Side-chain swaps in a minibinder against TusB

The target is Protein TusB from Marinomonas.

Target sequence: MKLYQINQSQYPSSVEEDWLGSLTAGDAVLLLEAGVMRALSQPTTLAALQDQQIKVCFRQTDLDAYGIQANIGVAISDLKWVELTQQYSKIVSW

Starting binder sequence: HNNPSAAERREIAKEAELARKLLINTIKRAARNGEMSRKDMREFERALRKAKNARELLAVLREIEVELADASPHIRQLLRILKGVLKDLIARSQ

A model of the two together, with the target as the first chain:
């Protein structure tokens, strides 16, 4: 099971295709830094991930900094973030 | 001036205990990866278990950061996150 840490609102198109295409049921995505902007720019994509049994999380601190309320997924504390990294066998960042 | 309520004190203590456990898990991971000696890991674990509060945990964490200055990006990220958590707990306890 993989935890993807997504820190940009958009990666280059080949990277976007790769990270979205490599997710499988039971994986998780944490949106952080500018990546939280995807709650506004890609809500349909994030909803589709949840439909595929992929957990979608947002770093609460970054949502607050950008003034965003996410209508999908779960906002998590930094303590929960550390806890997540211990539940997943592979942590992937760009 | 405004002291935390009894409920807030209980929540702070609960979060500090979880942060302690996660920090111990982090240094154990570092030792398994060969990034910290087992002797140093045991000494830090003992210090973390002896720490009475978030302030004392932070003091031990700062020593761990020195030992793990050249550790993998993932280990350094976990230490940075936990440092922020402990600073927040200290601020809320005053």
């Amino acid at each position: 099971m993989k935890l993807y840490q997504i820190n940009q609102s958009q990666y280059p198109s080949s990277v976007e295709e790769d990270w979205l295409g490599s997710l499988t049921a039971g994986d998780a995505v944490l949106l952080l830094e500018a990546g939280v902007m995807r709650a506004l720019s890609q809500p349909t994509t994030l909803a589709a991930l949840q439909d595929q049994q992929i957990k979608v999380c947002f770093r609460q601190t970054d949502l607050d900094a950008y003034g965003i309320q996410a209508n999908i997924g779960v906002a998590i504390s930094d303590l929960k973030w550390v806890e997540l990294t211990q539940q997943y066998s592979k942590i992937v960042s760009w | 001036h405004n002291n935390p309520s009894a409920a807030e004190r209980r929540e702070i203590a609960k979060e500090a205990e979880l942060a302690r456990k996660l920090l111990i898990n982090t240094i154990k991971r570092a030792a398994r990866n060969g990034e910290m000696s087992r002797k140093d890991m045991r000494e830090f674990e003992r210090a973390l278990r002896k720490a009475k509060n978030a302030r004392e945990l932070l003091a031990v964490l700062r020593e761990i950061e020195v030992e793990l200055a050249d550790a993998s990006p993932h280990i350094r990220q976990l230490l940075r996150i936990l440092k922020g958590v402990l600073k927040d707990l200290i601020a809320r306890s005053q």

All structures here are modelled, and every effect on binding is an estimate that no experiment has tested.

What does the binder swap Leu78Phe do to binding, compared with the reference (the best design so far, here the starting one)?

Prediction: It weakens binding. Leu78, in the binder's fourth helix, rests against the target's Val82 and Thr85. The mutant cannot be placed on the target with confidence, so its contacts are unknown, but a rigid ring may fit poorly here.

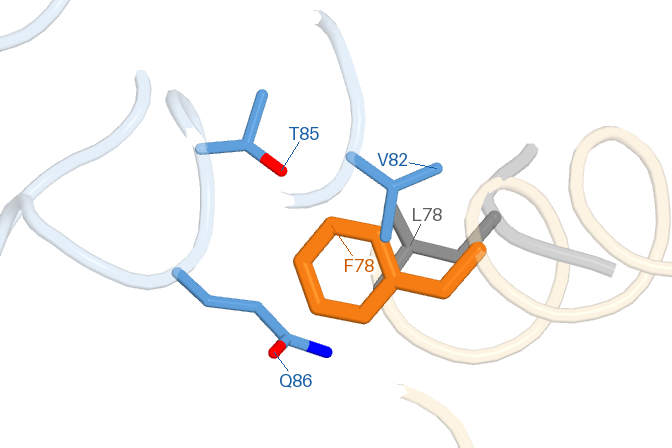
Leu78Phe is shown with the old side chain in gray, the new one in orange, and target residues Val82, Thr85 and Gln86 in blue. Dashes in these pictures mark polar contacts in a single prediction; some don't hold up in repeat predictions, and the text doesn't count them.

Is Ala19Met bad news for the binder's hold on the target?

Prediction: Yes, very bad news. Ala19, in the binder's first helix, only grazes the target's Leu79. No reliable bound arrangement emerges for the mutant, perhaps because a spot that accommodates a methyl group has no room for methionine.

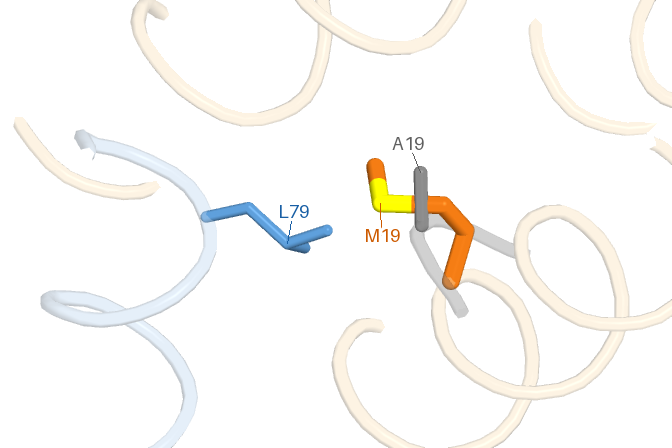
Ala19Met is shown beside the target's Leu79.

Does the Leu22Asn mutant bind the target less or more avidly than the reference?

Prediction: Far less avidly. Leu22, in the binder's first helix, lies against the target's Val82 and Glu83 and makes a backbone hydrogen bond to its Gln86. The mutant's placement is uncertain; shorter, polar asparagine probably covers this patch poorly.

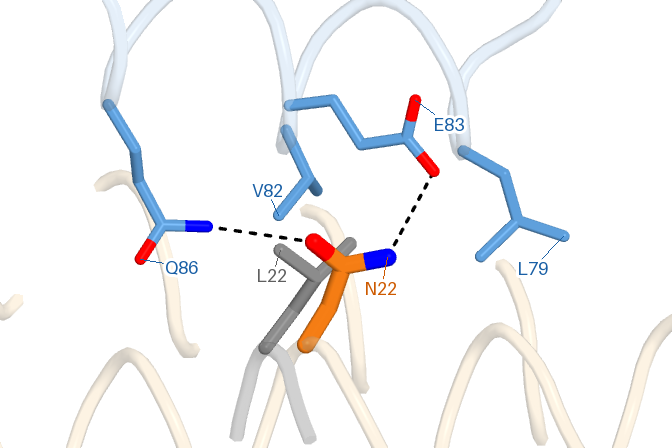
Leu22Asn is shown with target residues Leu79, Val82, Glu83 and Gln86.

How does Leu82Ile affect the binder's recognition of the target?

Prediction: Recognition suffers badly. The binder's Leu82, in the fourth helix, touches the target's Val82, and the mutant yields no trustworthy complex. Isoleucine is just as large and similarly hydrophobic but branches nearer the backbone, which suggests that shape matters here.

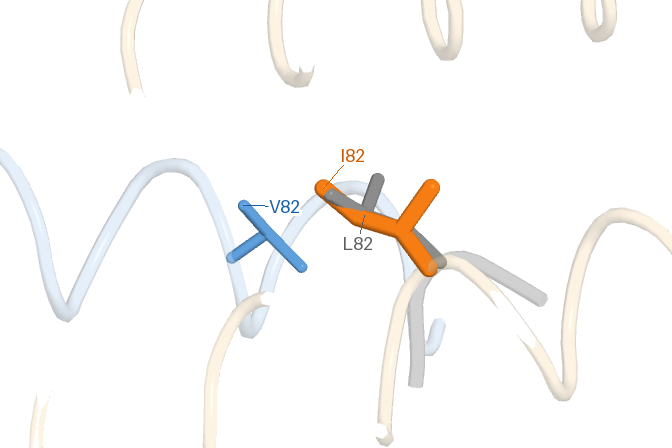
The binder's Leu82Ile is shown beside the target's Val82.

Does Leu22Ile give the target a stronger partner than the reference?

Prediction: No, a much weaker one. The mutant has no dependable placement, so the fate of leucine's contacts with target Val82, Glu83 and Gln86 is unknown. Hydrophobicity alone seems insufficient at binder position 22, and isoleucine's earlier branch may put its bulk in an awkward place.

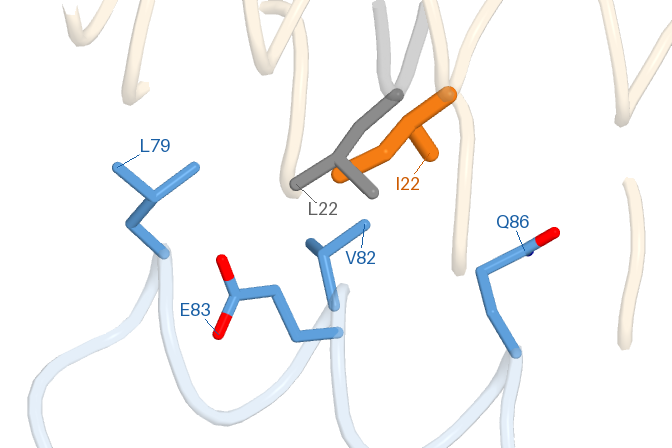
Leu22Ile is shown among target residues Leu79, Val82, Glu83 and Gln86.

Does Asn25Ser raise binding?

Prediction: It doesn't; binding is about flat, and the reference stays. Asn25, in the binder's first helix, both touches and hydrogen-bonds to the target's Gln86, while serine keeps only the bond. Elsewhere, binder Leu22 loses its backbone bond to Gln86 and binder Leu18 gains contact with target Glu83, changes that may roughly cancel.

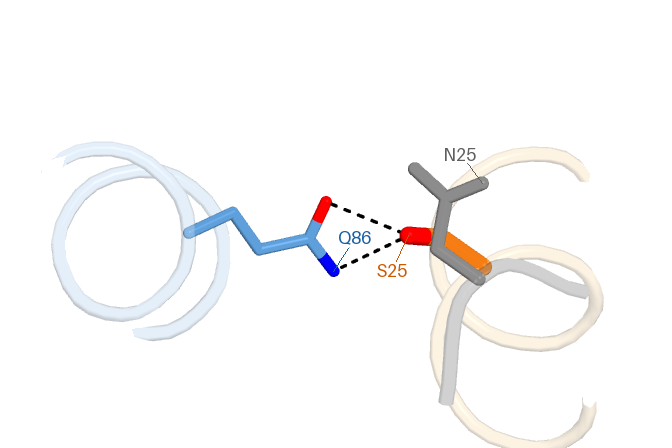
Asn25Ser is shown next to the target's Gln86.

What does Leu18Val do to binding?

Prediction: It weakens binding. Leu18, in the binder's first helix, leans on the target's Leu79. The mutant's complex is too uncertain to read, but valine is shorter and less suited to helices, so it may struggle to maintain that hydrophobic contact.

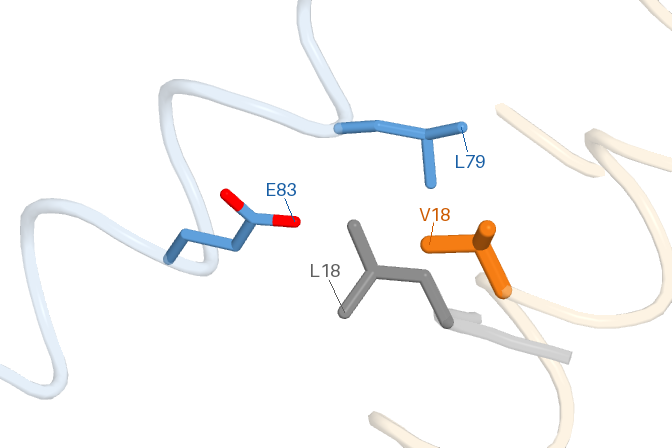
Leu18Val is shown with target residues Leu79 and Glu83.

Is Ile81Phe bad news for binding?

Prediction: Yes, very bad news. Ile81, in the binder's fourth helix, nestles against the target's Asp78, Trp81 and Val82. The mutant finds no convincing bound position, plausibly because a site that fits isoleucine is too tight for a phenyl ring.

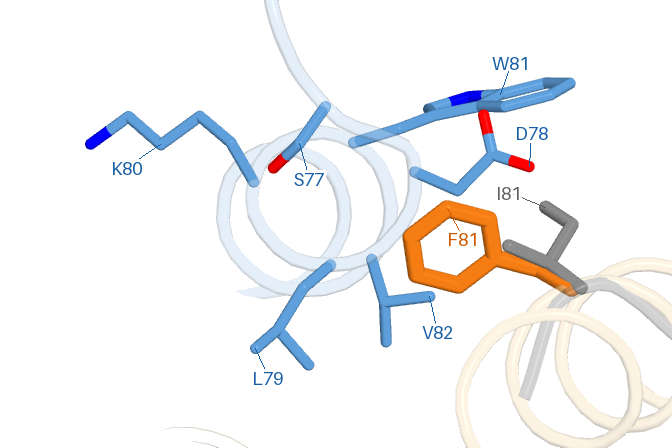
Ile81Phe is laid onto the reference's pose, with target residues including Asp78, Trp81 and Val82.

Does the Arg29Met mutant bind less or more avidly than the reference?

Prediction: More avidly, and it becomes the reference. Arg29, in the binder's first helix, hydrogen-bonds to the backbone of target Thr85, whereas methionine lies against target Gln86. Binder Thr26 gains a hydrogen bond to Gln86, although binder Asn25 and Leu78 lose their packing against Gln86 and Thr85, respectively. A flexible, uncharged chain may let the helix settle more comfortably here.

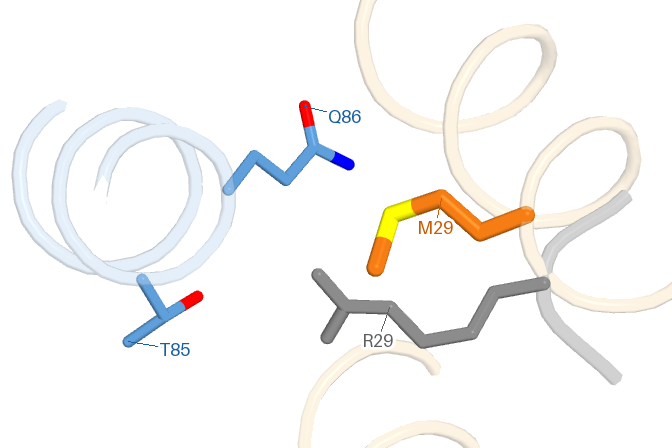
Arg29Met is shown with target residues Thr85 and Gln86.

How does His74Gln affect recognition of the target?

Prediction: Recognition improves greatly, and the swap joins Arg29Met in the reference. His74, in the binder's fourth helix, touches the target's Thr85 and Ile91. Glutamine keeps the Ile91 contact and hydrogen-bonds to the Thr85 backbone. Binder Gln77 also gains a bond to Thr85 and binder Leu78 touches it again, while binder Leu22 loses contact with target Leu79. The closer engagement of Thr85 probably accounts for the gain.

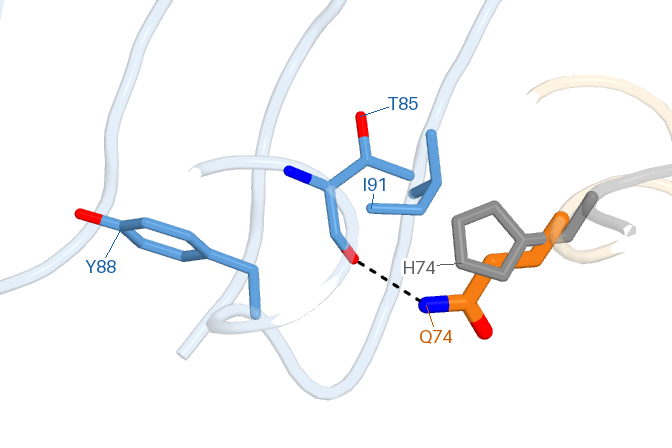
His74Gln is shown with target residues Thr85, Tyr88 and Ile91.

Does Met29Phe give the target a stronger partner than the reference?

Prediction: No, a far weaker one. Methionine rests on target Gln86, but phenylalanine makes no lasting contact with the target. Binder Asn25 loses both its bond and its packing with Gln86, and binder Gln77 loses its bond to target Thr85. The stiff ring seems unable to follow the surface as methionine does.

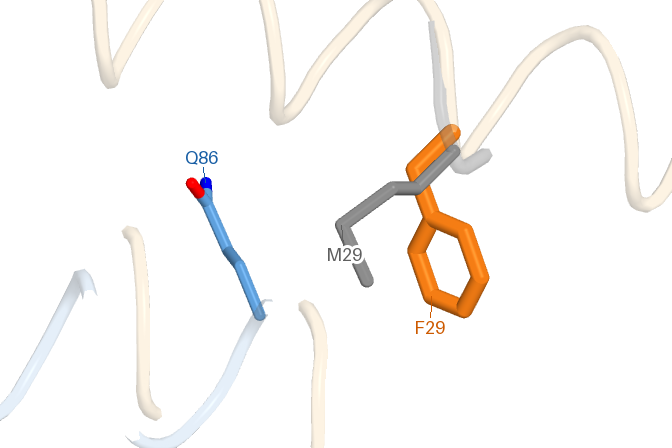
Met29Phe is shown beside the target's Gln86.

Does Leu22Asn raise binding now that the reference carries Met29 and Gln74?

Prediction: It doesn't; it lowers it sharply. Asparagine still touches target Val82 but gives up leucine's contact with Glu83 and the backbone bond to Gln86. Binder Asn25 also stops packing against Gln86. A large loss in both backgrounds supports the idea that asparagine is too short for this site.

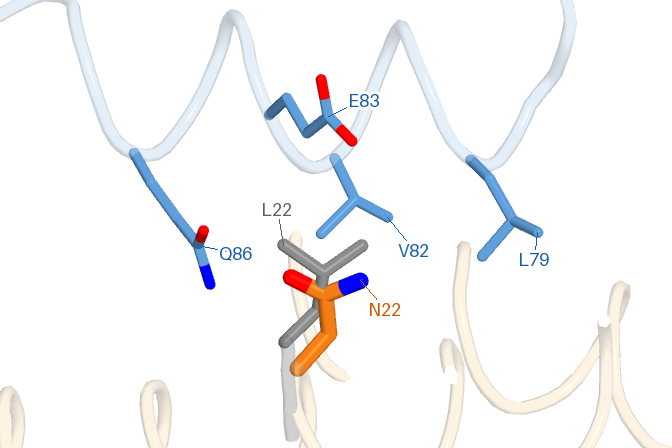
Leu22Asn is shown in the updated binder with target residues Leu79, Val82, Glu83 and Gln86.

What does Leu18Arg do to binding?

Prediction: Nothing notable; binding holds steady, and the swap is not kept. Arginine preserves leucine's contact with target Leu79 and adds a salt bridge to target Glu83. Its long stem may supply the reach that valine lacks, while the charge pair may gain little because water competes for both partners.

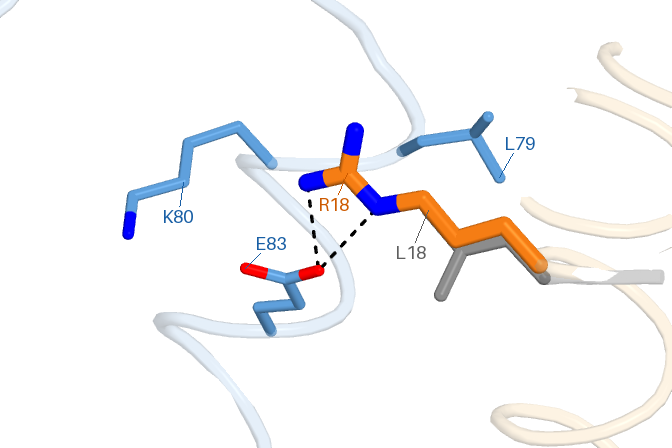
Leu18Arg is shown with target residues Leu79, Lys80 and Glu83.

Is Leu78His bad news for binding?

Prediction: Yes, very bad news. In this reference, binder Leu78 touches the target's Val82, Thr85 and Gln86. Histidine lies against Val82 and Gln86 and hydrogen-bonds to Thr85 and Gln86, while binder Asn25 loses its packing with Gln86 and binder Gln77 its bond to Thr85. These contacts hardly explain so large a drop; as with phenylalanine, the ring may be the difficulty.

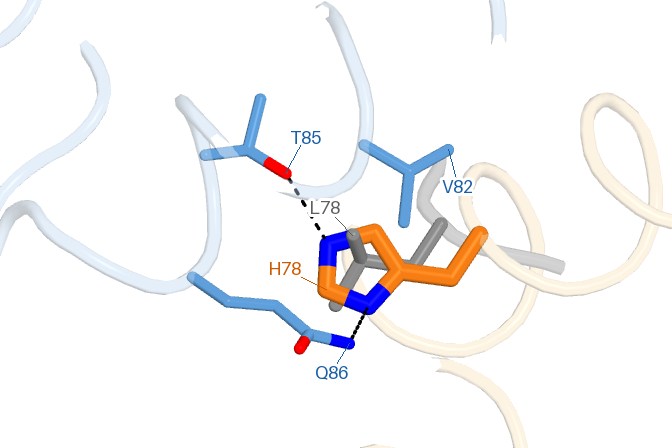
Leu78His is shown with target residues Val82, Thr85 and Gln86.

Does the Asn25Thr mutant bind less or more avidly than the reference?

Prediction: About equally avidly, so the binder retains Asn25. Threonine keeps asparagine's packing against target Gln86 but drops the hydrogen bond, the reverse of what serine does. Neither interaction appears essential as long as the other remains.

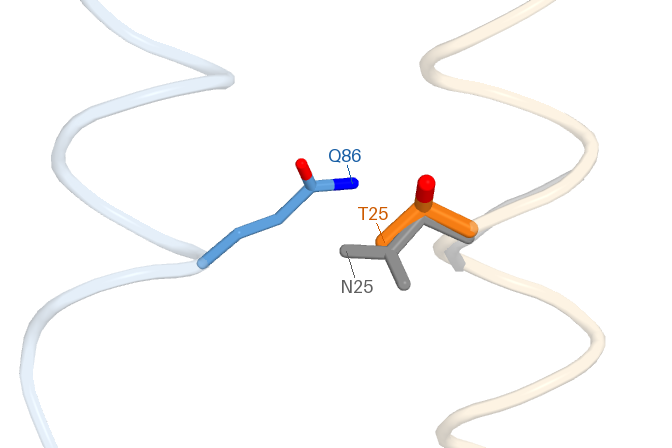
Asn25Thr is shown next to the target's Gln86.

How does Met29Tyr affect recognition of the target?

Prediction: Recognition suffers severely. Tyrosine gives up methionine's contact with target Gln86 and finds no stable replacement. Binder Gln77 loses its bond to target Thr85, and binder Val85 no longer touches target Asp78. Together with phenylalanine, this suggests that aromatic rings fit poorly at position 29, with or without a hydroxyl group.

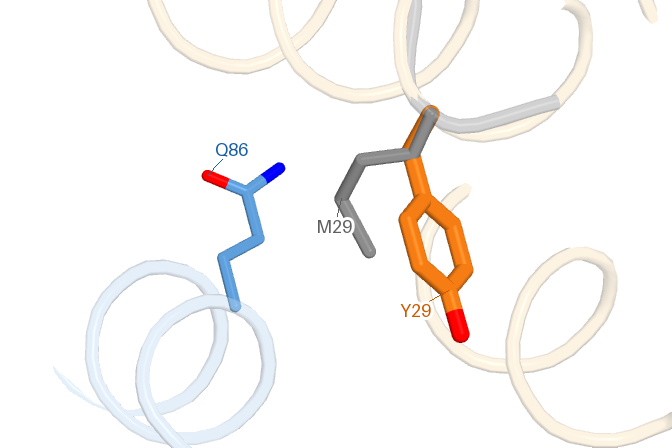
Met29Tyr is shown beside the target's Gln86.

Does Leu22Gln give the target a stronger partner than the reference?

Prediction: No, a roughly equivalent one, and leucine stays. Glutamine keeps the contact with target Val82 and the backbone bond to Gln86, and trades the Glu83 contact for a hydrogen bond to the backbone of target Leu79. It is one carbon longer than asparagine and lacks isoleucine's early branch, so reach and shape seem to matter more here than polarity.

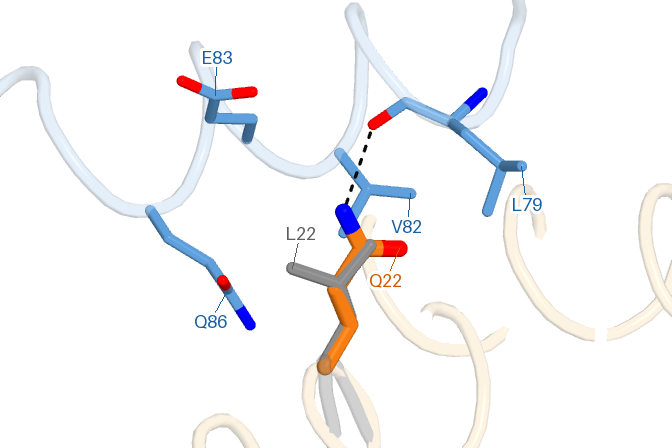
Leu22Gln is shown among target residues Leu79, Val82, Glu83 and Gln86.

Does Leu78Gln raise binding?

Prediction: It does, by a wide margin, and the mutant becomes the reference. Glutamine keeps leucine's packing against target Val82 and Gln86 and forms hydrogen bonds to Thr85 and Gln86. Binder Leu22 regains contact with target Leu79, while binder Gln77 loses its bond to Thr85. Histidine makes the same direct contacts with the opposite result, so the bonds alone are no explanation. Glutamine's flexibility may let it form them without strain.

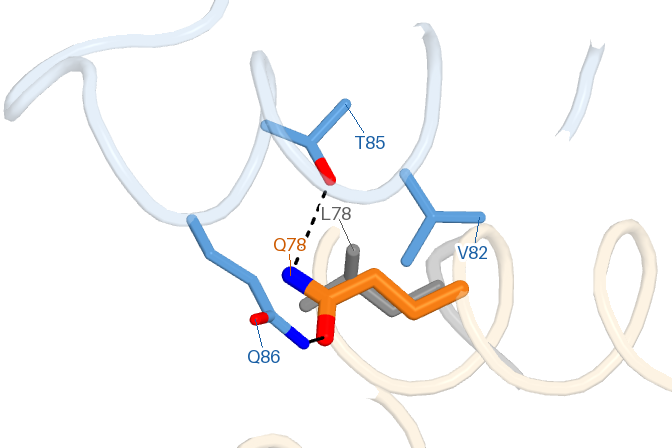
Leu78Gln is shown with target residues Val82, Thr85 and Gln86.

The best design overall carries Arg29Met, His74Gln and Leu78Gln. It is predicted to bind far better than the starting binder, and its interface is modelled with confidence.

Final binder sequence: HNNPSAAERREIAKEAELARKLLINTIKMAARNGEMSRKDMREFERALRKAKNARELLAVLREIEVELADASPQIRQQLRILKGVLKDLIARSQ

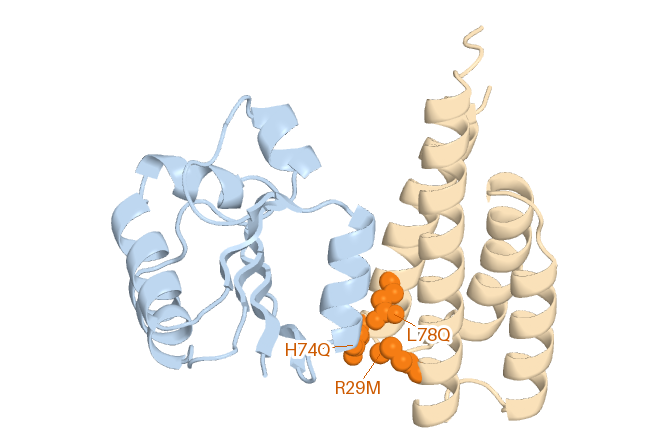
The whole final complex is shown with the target in pale blue, the binder in pale orange, and the side chains that differ from the start as orange spheres.

What, then, does TusB want from a binder? The predictions favor two helices that meet the target helix running from Asp78 to Gln86. Around the target's Leu79 and Val82 they favor closely fitted, mostly aliphatic side chains: the binder's Leu18, Leu22, Ile81 and Leu82, with a small alanine at 19. Arginine at 18 and glutamine at 22 are tolerated, apparently because they have enough reach. Binder Glu15 and Val85 also touch this region, but no swap tests them.

Around the target's Thr85 and Gln86, the predictions favor flexible, uncharged side chains: glutamines at binder positions 74 and 78 that both pack and hydrogen-bond, and methionine at 29. Position 25 accepts asparagine, serine or threonine. The swaps to avoid, by these predictions, introduce rings at binder positions 29, 78 or 81, methionine at 19, asparagine at 22, or branching next to the backbone at 18, 22 or 82. An added hydrogen bond or salt bridge does not by itself improve predicted binding; the side chain that carries it apparently has to suit the site as well.